Our target is a PilZ domain-containing protein from Cytophagales.

Here is its sequence: MSFPTGGFFNIEKVVEIPYNLEYGGFRRLLLTGRVDFGIVKMGDILCIPLKSGMHYHQRIHGIQLMRDQLNEATPDNNTVSLVFRSPEVKTEDIKTDLAYVMPLAY

And here is the starting nanobody, numbered sequentially along its chain: QVQLVESGGGLVQAGGSLRLSCAASGSTSGIDFMGWYRQAPGKQRDFLAVIDREGNTYYADSVKGRFTISRDNAKNTAYLQMNSLKVEDTAVYYCAAYNLGPPYARYWGQGTQVTVSS

This is the structural model for those sequences.
Amino acid sequence: MSFPTGGFFNIEKVVEIPYNLEYGGFRRLLLTGRVDFGIVKMGDILCIPLKSGMHYHQRIHGIQLMRDQLNEATPDNNTVSLVFRSPEVKTEDIKTDLAYVMPLAY
Amino acid sequence: QVQLVESGGGLVQAGGSLRLSCAASGSTSGIDFMGWYRQAPGKQRDFLAVIDREGNTYYADSVKGRFTISRDNAKNTAYLQMNSLKVEDTAVYYCAAYNLGPPYARYWGQGTQVTVSS
């Protein structure tokens, strides 16, 4: 029986790449960590914990393993970075805890 | 606020079996997933198994076929049946519970020691 929901991602480090016209002109948020189980895919909406106890939702714009771009991450990839463009939250507000892929409504 | 209490750990000979239990108390209505991890000395905490409310399961490759997770929703309790135990299964075993609604948290138990002797 296949597991019905996406992956669980343990956030270990939060990194901000500031706005830079020479390198794309976007603030970027990187969440570095590991997938415990399931699959985290490009385009999934990640539910990200905040220190306030609230959650922030944003679509995954990239998945990086060192210099490589991946379409998905699983436990076999070990440590990866999830990339988000133009985040609406500050990096210091993000809790280094469990994030998860929001279940599809469909 | 969720509290998890593991039980069932102990000393067992290789080839033997153990059944771990994890009882959840407190604000348990929001628990969507329950799971098990373990941590051997000098190693990172490893994922083993997870079960959702409907009984769907996922297992790490290292324990497939030997370990079975199950859940009693009425008792808010998860179980880990461990068969064909090996010395490398020696570790502290941790229960986890996952709340995918407010407060969006993962909760840990205190851990229970499992020691497999040759």
């Amino acid at each position: 029986m296949s597991f019905p929901t996406g992956g669980f991602f343990n956030i270990e480090k939060v990194v901000e790449i500031p706005y830079n016209l020479e390198y794309g002109g976007f603030r970027r948020l990187l969440l570095t960590g590991r997938v415990d189980f399931g699959i985290v895919k490009m385009g999934d909406i990640l539910c990200i914990p905040l220190k306030s106890g609230m959650h922030y939702h944003q679509r995954i714009h990239g998945i990086q393993l060192m210099r490589d771009q991946l379409n998905e991450a699983t436990p076999d990839n070990n440590t990866v970075s999830l990339v988000f463009r133009s985040p609406e939250v500050k990096t210091e507000d993000i809790k280094t805890d469990l994030a998860y892929v929001m279940p599809l409504a469909y | 606020q969720v509290q998890l209490v593991e039980s069932g750990g102990g000393l067992v000979q290789a080839g033997g079996s153990l059944r771990l239990s994890c009882a959840a108390s407190g604000s348990t209505s929001g628990i969507d997933f329950m799971g098990w991890y373990r941590q051997a000395p000098g190693k990172q905490r490893d994922f083993l198994a997870v079960i959702d409310r409907e009984g769907n399961t996922y297992y790490a490759d290292s324990v497939k076929g030997r370990f079975t997770i199950s859940r009693d929703n009425a008792k808010n309790t998860a179980y880990l049946q461990m068969n064909s135990l090996k010395v490398e299964d020696t570790a502290v075993y941790y229960c986890a519970a996952y709340n995918l609604g407010p407060p969006y948290a993962r909760y840990w138990g205190q851990g229970t020691q499992v020691t497999v002797s040759s």

Every structure and binding effect we discuss is inferred by computation, and none is observed in an experiment.

We begin by changing the binder's Asn56 to Asp in CDR2 and Tyr104 to Arg in CDR3. Asn56 rests against target Met1, and Tyr104 against target His55 and Tyr100. With these replacements introduced, predicted affinity falls. The mutant has no reliable bound structure, so we cannot inspect its contacts. Both replacements bring charge to largely nonpolar neighbours, and either could be responsible.

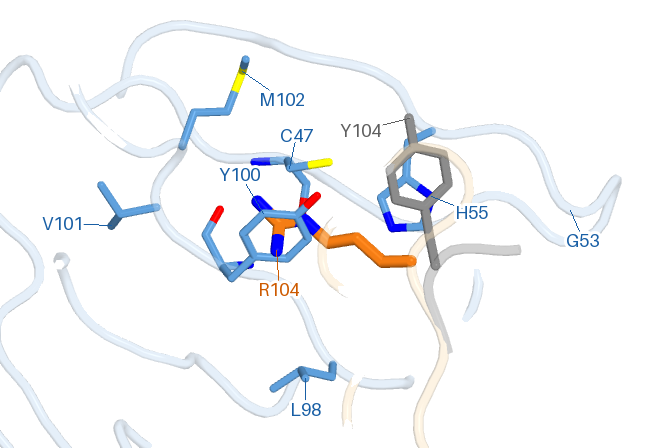
Binder Tyr104 to Arg near target His55, Leu98 and Tyr100, with the old side chain gray, the new one orange and target residues blue. Throughout, dashed lines are the polar contacts of just the one model drawn; the text counts only contacts that most of the models share.

The starting design remains our baseline, the design to beat. Now we pair Tyr104 to Arg with Leu100 to Val. The binder's Leu100, also in CDR3, touches target Phe8 and Tyr100 and hydrogen-bonds to the latter through its backbone. With this pair, the modelled association seems to deteriorate, and the placement is again uncertain. Valine may be too short, although arginine at 104 is common to both mutants.

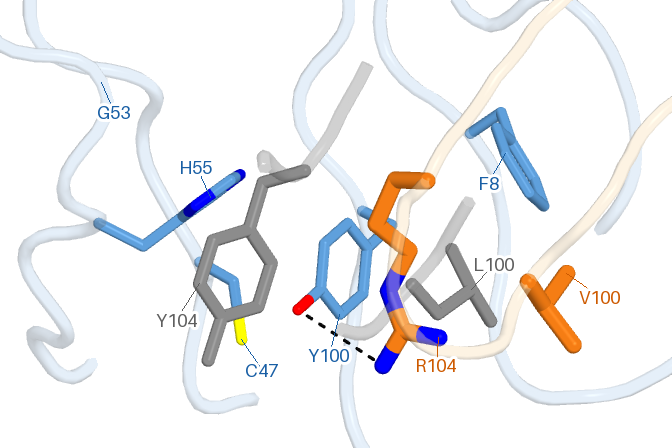
Binder Tyr104 to Arg and Leu100 to Val, beside target Phe8, His55 and Tyr100.

Next come Tyr104 to Trp and Arg106 to Lys. Besides the tyrosine's contacts, this puts at stake a CDR3 arginine that hydrogen-bonds to target Asn10, forms a salt bridge with Asp36 and leans on Leu98. Relative to the baseline, the mutant is predicted to be a poorer binder. No dependable complex emerges. Lysine keeps the charge, but may be unable to serve several partners as arginine's broad guanidinium group does.

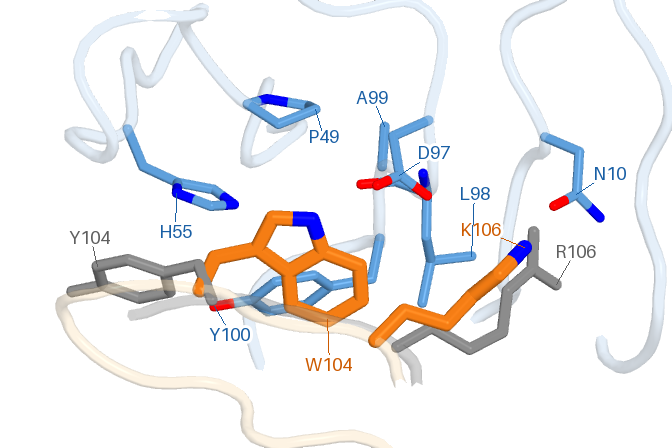
Binder Tyr104 to Trp and Arg106 to Lys, with target Asn10, His55, Leu98 and Tyr100.

Consider Tyr58 to Phe with Leu100 to Ile. Tyr58, in CDR2, lies against target Phe3 and Phe37, while Leu100 meets target Phe8 and Tyr100. When introduced into this binder, these replacements impair predicted binding, leaving its position unresolved. Isoleucine, like valine, branches close to the backbone and may fit badly at 100, but the missing hydroxyl at 58 could matter too.

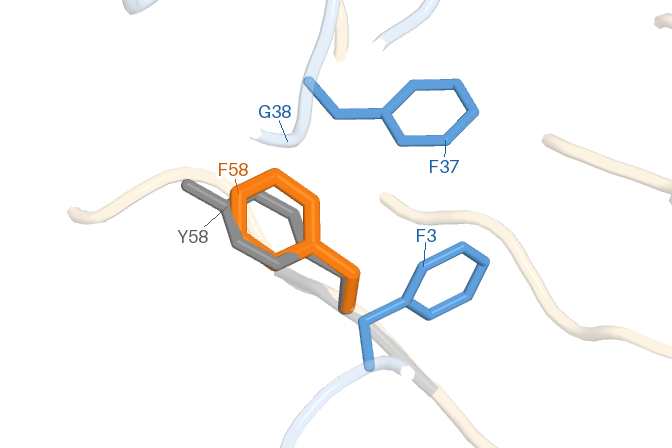
Binder Tyr58 to Phe beside target Phe3, Phe37 and Gly38.

Now take Phe33 to Leu in CDR1 and Tyr98 to Arg in CDR3. Phe33 contacts target Phe3 and Phe8, and Tyr98 contacts target Phe8 and Leu98. With both introduced, computed affinity drops, and we get no trustworthy structure. Removing two rings and adding a charge plausibly disrupts the hydrophobic cluster around target Phe8.

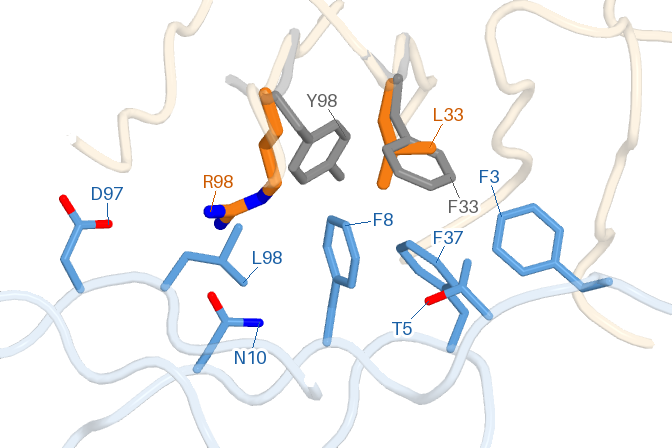
Binder Phe33 to Leu and Tyr98 to Arg, near target Phe3, Phe8 and Leu98.

Our next mutant combines Tyr58 to Gln with Tyr104 to Trp. Recall that the first tyrosine meets target Phe3 and Phe37, and the second target His55 and Tyr100. With this combination, the modelled association seems to improve greatly, and the mutant becomes the baseline. Gln58 keeps touching target Phe3, contacts Gly38 and hydrogen-bonds to its backbone. Trp104 lies against target Phe8 and Tyr100. In the framework, the binder's Tyr37 shifts its hydrogen bond to the backbone of target Asp36, and Gln44 and Arg45 gain contacts with target Arg34.

Glutamine may suit this spot because it can lie along a ring while offering an amide to the backbone nearby. Tryptophan did not help when paired with Lys106, but we have no clean separation of the two contributions here.

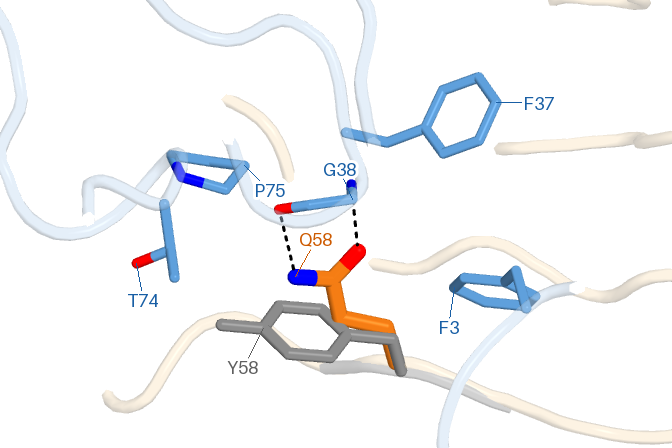
Binder Tyr58 to Gln among target Phe3, Phe37 and Gly38.

In CDR2 we try Asp52 to Thr and Tyr59 to Arg. Asp52 sits against target Phe3, and Tyr59 only grazes target Asp76. Relative to the new baseline, these make a poorer binder in the prediction. Thr52 touches target Phe3 and Pro4, but Arg59 finds no lasting partner, and the binder's Gln58 loses its packing with target Gly38. The neighbouring contacts may be disturbed, though the cause is unclear.

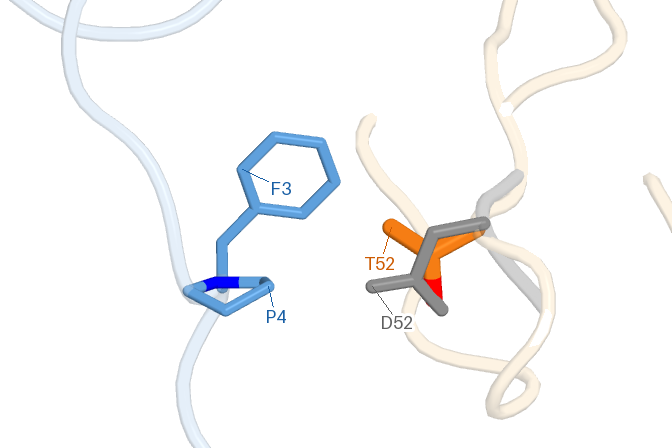
Binder Asp52 to Thr next to target Phe3 and Pro4.

Staying in this loop, we change Thr57 to Leu and Gln58 to Met. Thr57 just brushes target Phe3, while Gln58 contacts Phe3 and Gly38 and bonds to the glycine's backbone. Introduced together, they severely impair predicted binding, and no convincing complex forms. Methionine is about the size of glutamine but lacks its amide, which may explain part of the loss.

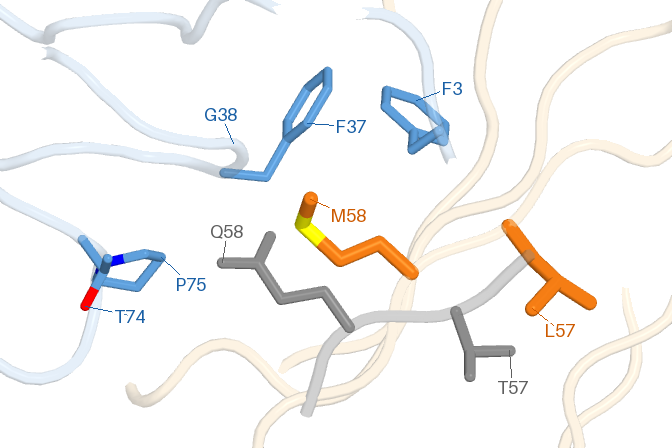
Binder Gln58 to Met and Thr57 to Leu, near target Phe3, Phe37 and Gly38.

What about Gln58 to Ala with Tyr98 to Gln? Gln58 has the contacts we just saw, and Tyr98 now touches target Phe8 and Phe37 and hydrogen-bonds to Asp36. With these introduced, predicted affinity falls sharply. Ala58 reaches only target Phe37, and Gln98 only target Leu98. Both hydrogen bonds are gone, as is the packing of position 98 against target Phe8, so losses at both sites probably contribute.

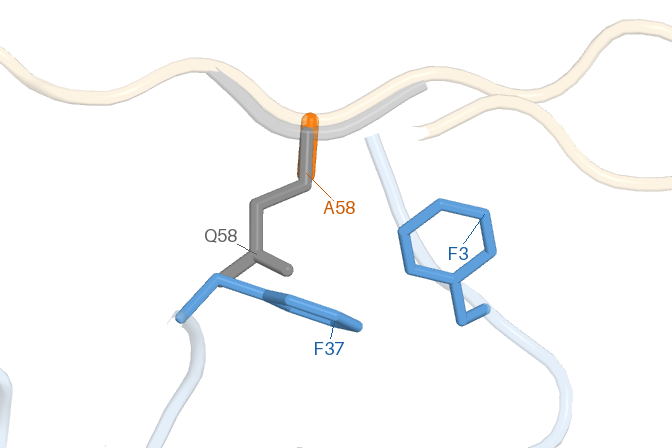
Binder Gln58 to Ala with target Phe3 and Phe37.

Next we change Gln58 to Lys, again beside target Phe3 and Gly38, and Arg106 to Ile. In this baseline, Arg106 pairs with target Asp36 and rests on Leu98. With this pair, the computed association seems to deteriorate badly, and the binder cannot be placed with confidence. Isoleucine cannot form the salt bridge, and lysine brings a charge up to an aromatic patch.

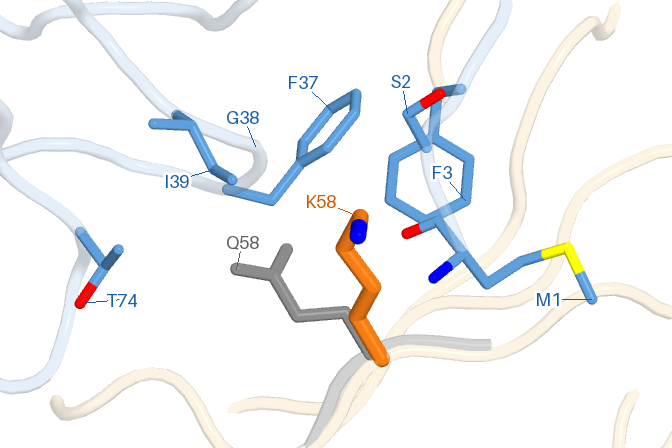
Binder Gln58 to Lys near target Phe3, Phe37 and Gly38.

In CDR3, we try Tyr98 to Phe and Trp104 to Thr. Tyr98 offers its hydroxyl to target Asp36 and its ring to Phe8 and Phe37, while Trp104 covers target Phe8 and Tyr100. Relative to the baseline, we have a much poorer predicted binder, with no reliable structure. Phenylalanine gives up a hydrogen bond, and threonine probably leaves much of the tryptophan's space empty.

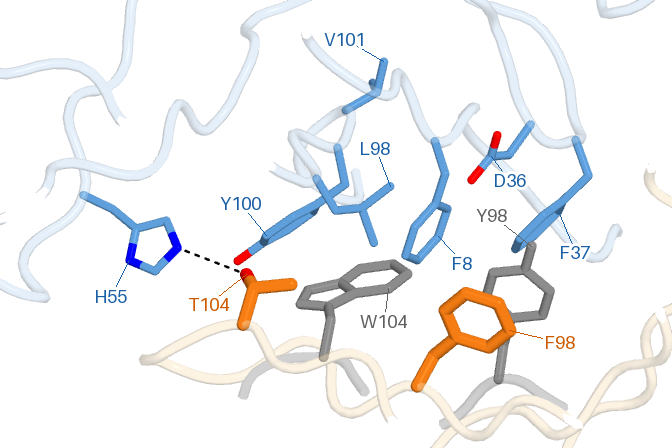
Binder Trp104 to Thr and Tyr98 to Phe, with target Phe8, Asp36, Phe37 and Tyr100.

Now we pair Tyr98 to Phe with Trp104 to Arg, putting the same contacts in play. When introduced, these greatly impair modelled binding, and the complex is again unresolved. Every mutant with arginine at 104 has fared worse, suggesting that length cannot substitute for a ring. Still, Phe98 could account for both this result and the previous one.

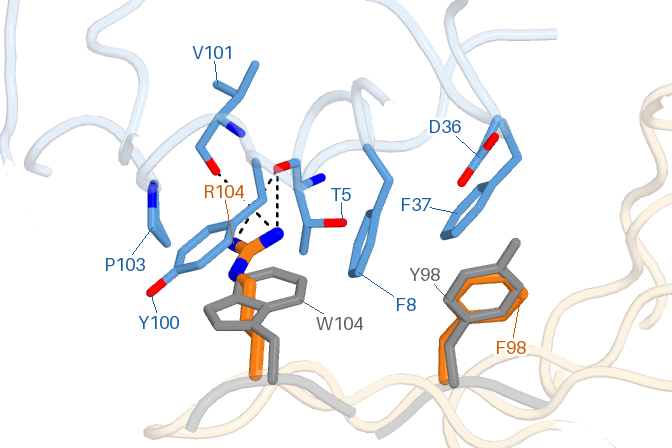
Binder Trp104 to Arg and Tyr98 to Phe, near target Phe8, Asp36, Phe37 and Tyr100.

We return to CDR2 for Asp52 to Glu and Tyr59 to Trp, where the old residues touch target Phe3 and skim target Asp76, respectively. With these introduced, expected affinity falls steeply. Glu52 still meets target Phe3, and Trp59 makes no persistent contact. As with the earlier pair here, the binder's Gln58 loses its packing with target Gly38, and Phe47 its contact with target Pro75. These modest shifts do not explain so large a drop.

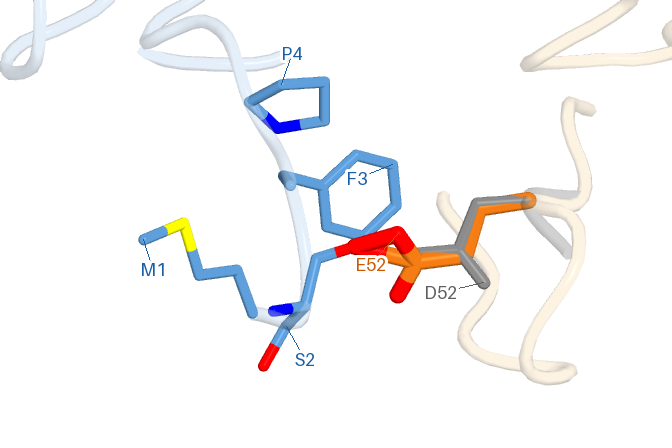
Binder Asp52 to Glu beside target Met1, Phe3 and Pro4.

Next are Asn56 to Pro and Pro103 to Gly. Asn56 touches target Met1, and Pro103, in CDR3, has no stable contact. With these, the predicted association seems to improve, and both enter the baseline. Pro56 lies against target Phe3, while Gly103 still has no regular partner. Nearby, the binder's Leu100 gains packing with target Tyr100, and Trp104 reaches target Cys47 and hydrogen-bonds to the backbone of target Leu98. Proline offers a nonpolar ring to an aromatic one, and glycine may let CDR3 settle closer. Either could supply the gain.

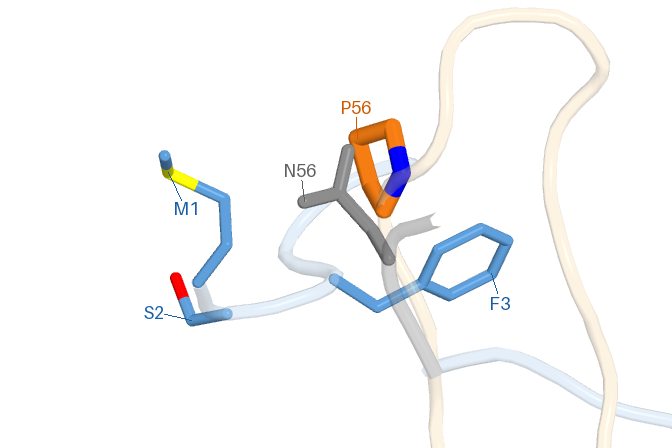
Binder Asn56 to Pro alongside target Met1, Ser2 and Phe3.

From here we try Tyr98 to His and Pro102 to Val. Tyr98 contacts target Phe8, Asp36 and Phe37 and hydrogen-bonds to the aspartate, while Pro102, in CDR3, scarcely reaches target His55. Relative to the baseline, this is computed to be a poorer binder. The binder shifts on the target, leaving His98 against target Leu98 alone and Val102 without a steady partner. Like glutamine, histidine may be too polar to maintain contact with target Phe8.

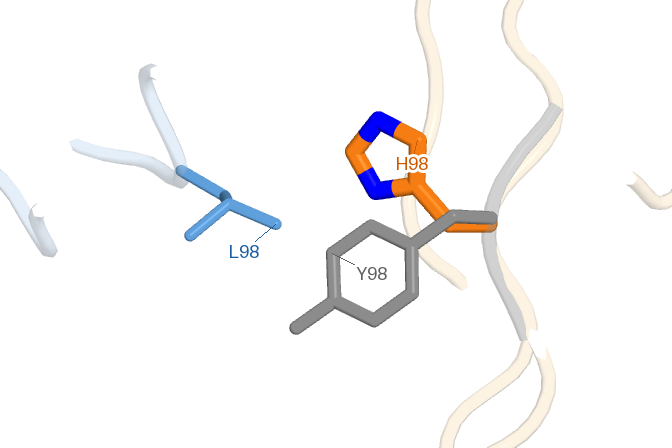
Binder Tyr98 to His beside target Leu98.

Now consider Tyr98 to Ile with Trp104 to Tyr. Tyr98 has the contacts just described, and Trp104 touches target Phe8, Cys47, His55, Leu98, Ala99 and Tyr100, with a hydrogen bond to the Leu98 backbone. When introduced, the pair improves predicted binding and becomes the baseline. The binder shifts again, and Ile98 sits against target Phe8 and Leu98. Tyr104 nestles among target Pro49, His55, Lys95, Asp97 and Leu98. It hydrogen-bonds to Asp97 and the Leu98 backbone, and pairs backbone to backbone with target Gly53.

Isoleucine retains the Phe8 contact that glutamine and histidine lost, so nonpolar packing may make up for the missing bond to target Asp36. Notice also that tyrosine is our original residue at 104, now with a largely different set of neighbours. Its value appears to depend on the rest of the binder.

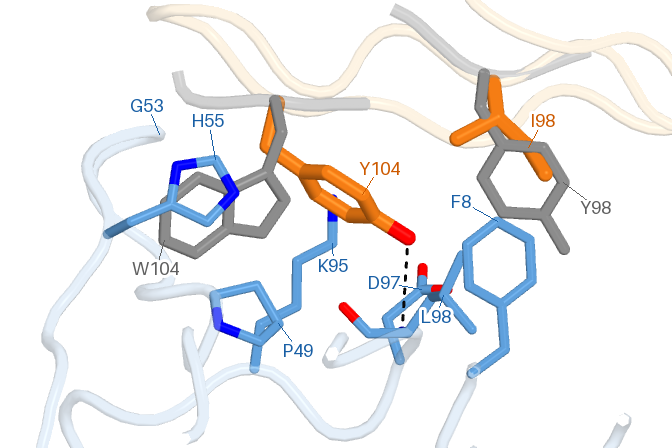
Binder Trp104 to Tyr and Tyr98 to Ile, among target Phe8, Pro49, His55, Asp97 and Leu98.

We then try Tyr104 to Phe and Arg106 to Lys. Tyr104 occupies the site we just saw, and Arg106 now hydrogen-bonds to target Asn10 and forms a salt bridge with Asp97. With these introduced, predicted affinity plunges, and no credible complex remains. Phenylalanine lacks the hydroxyl, and lysine has fewer hydrogen-bond donors, so both may weaken the polar network around target Asp97.

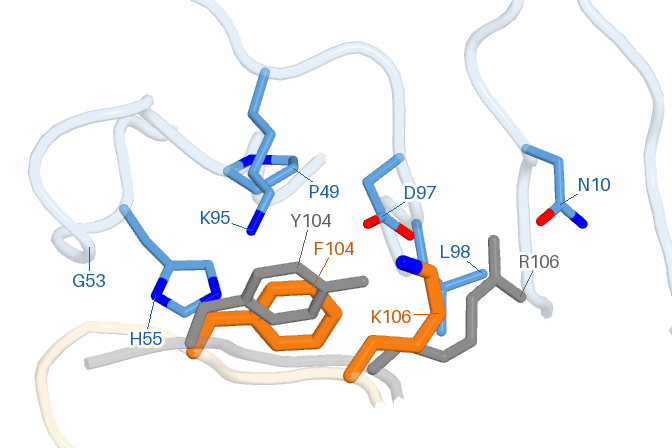
Binder Tyr104 to Phe and Arg106 to Lys, near target Asn10, His55, Asp97 and Leu98.

The best design overall therefore carries Asn56 to Pro, Tyr58 to Gln, Tyr98 to Ile and Pro103 to Gly, with tyrosine restored at 104. It is predicted to bind far better than the start, through a confidently modelled interface.

Here is its sequence: QVQLVESGGGLVQAGGSLRLSCAASGSTSGIDFMGWYRQAPGKQRDFLAVIDREGPTQYADSVKGRFTISRDNAKNTAYLQMNSLKVEDTAVYYCAAINLGPGYARYWGQGTQVTVSS

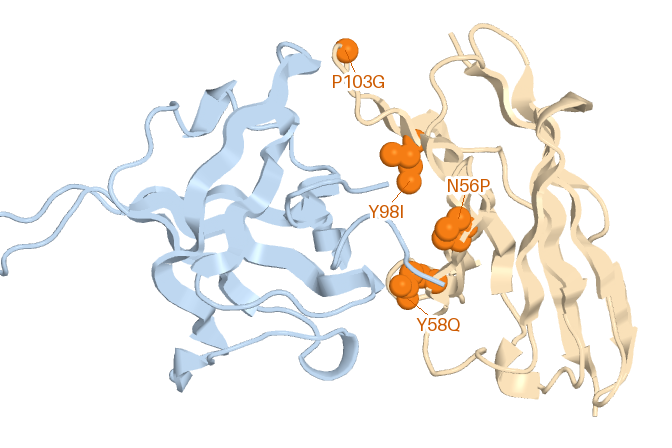
The final complex, with the target pale blue, the binder pale orange and side chains that differ from the start as orange spheres.

So what does this target want? Remembering that our replacements always came in pairs, we can say that the predictions favor nonpolar cover for its Phe3, Phe8 and Phe37, supplied by the binder's Phe33, Phe47, Val50, Pro56 and Ile98, with Leu100 against target Tyr100. At binder position 58 they favor glutamine, which ends up against target Phe3 and Phe37, although its earlier bond to Gly38 does not persist.

Around that core, they favor specific polar partners. The binder's Tyr37 bonds to target Asp36, and its Asp46 pairs with target Arg34. In CDR3, flexible Gly103 meets the backbone of target Gly53, position 104 suits an aromatic residue that can donate a hydrogen bond, and Arg106 links target Asn10 and Asp97.

The predictions argue against polar or charged substitutes at binder position 98, branching next to the backbone at 100, small or charged residues at 104, and giving up arginine at 106. They also discourage the paired changes tried at 52 and 59, a reminder that residues with little contact are not necessarily free to vary.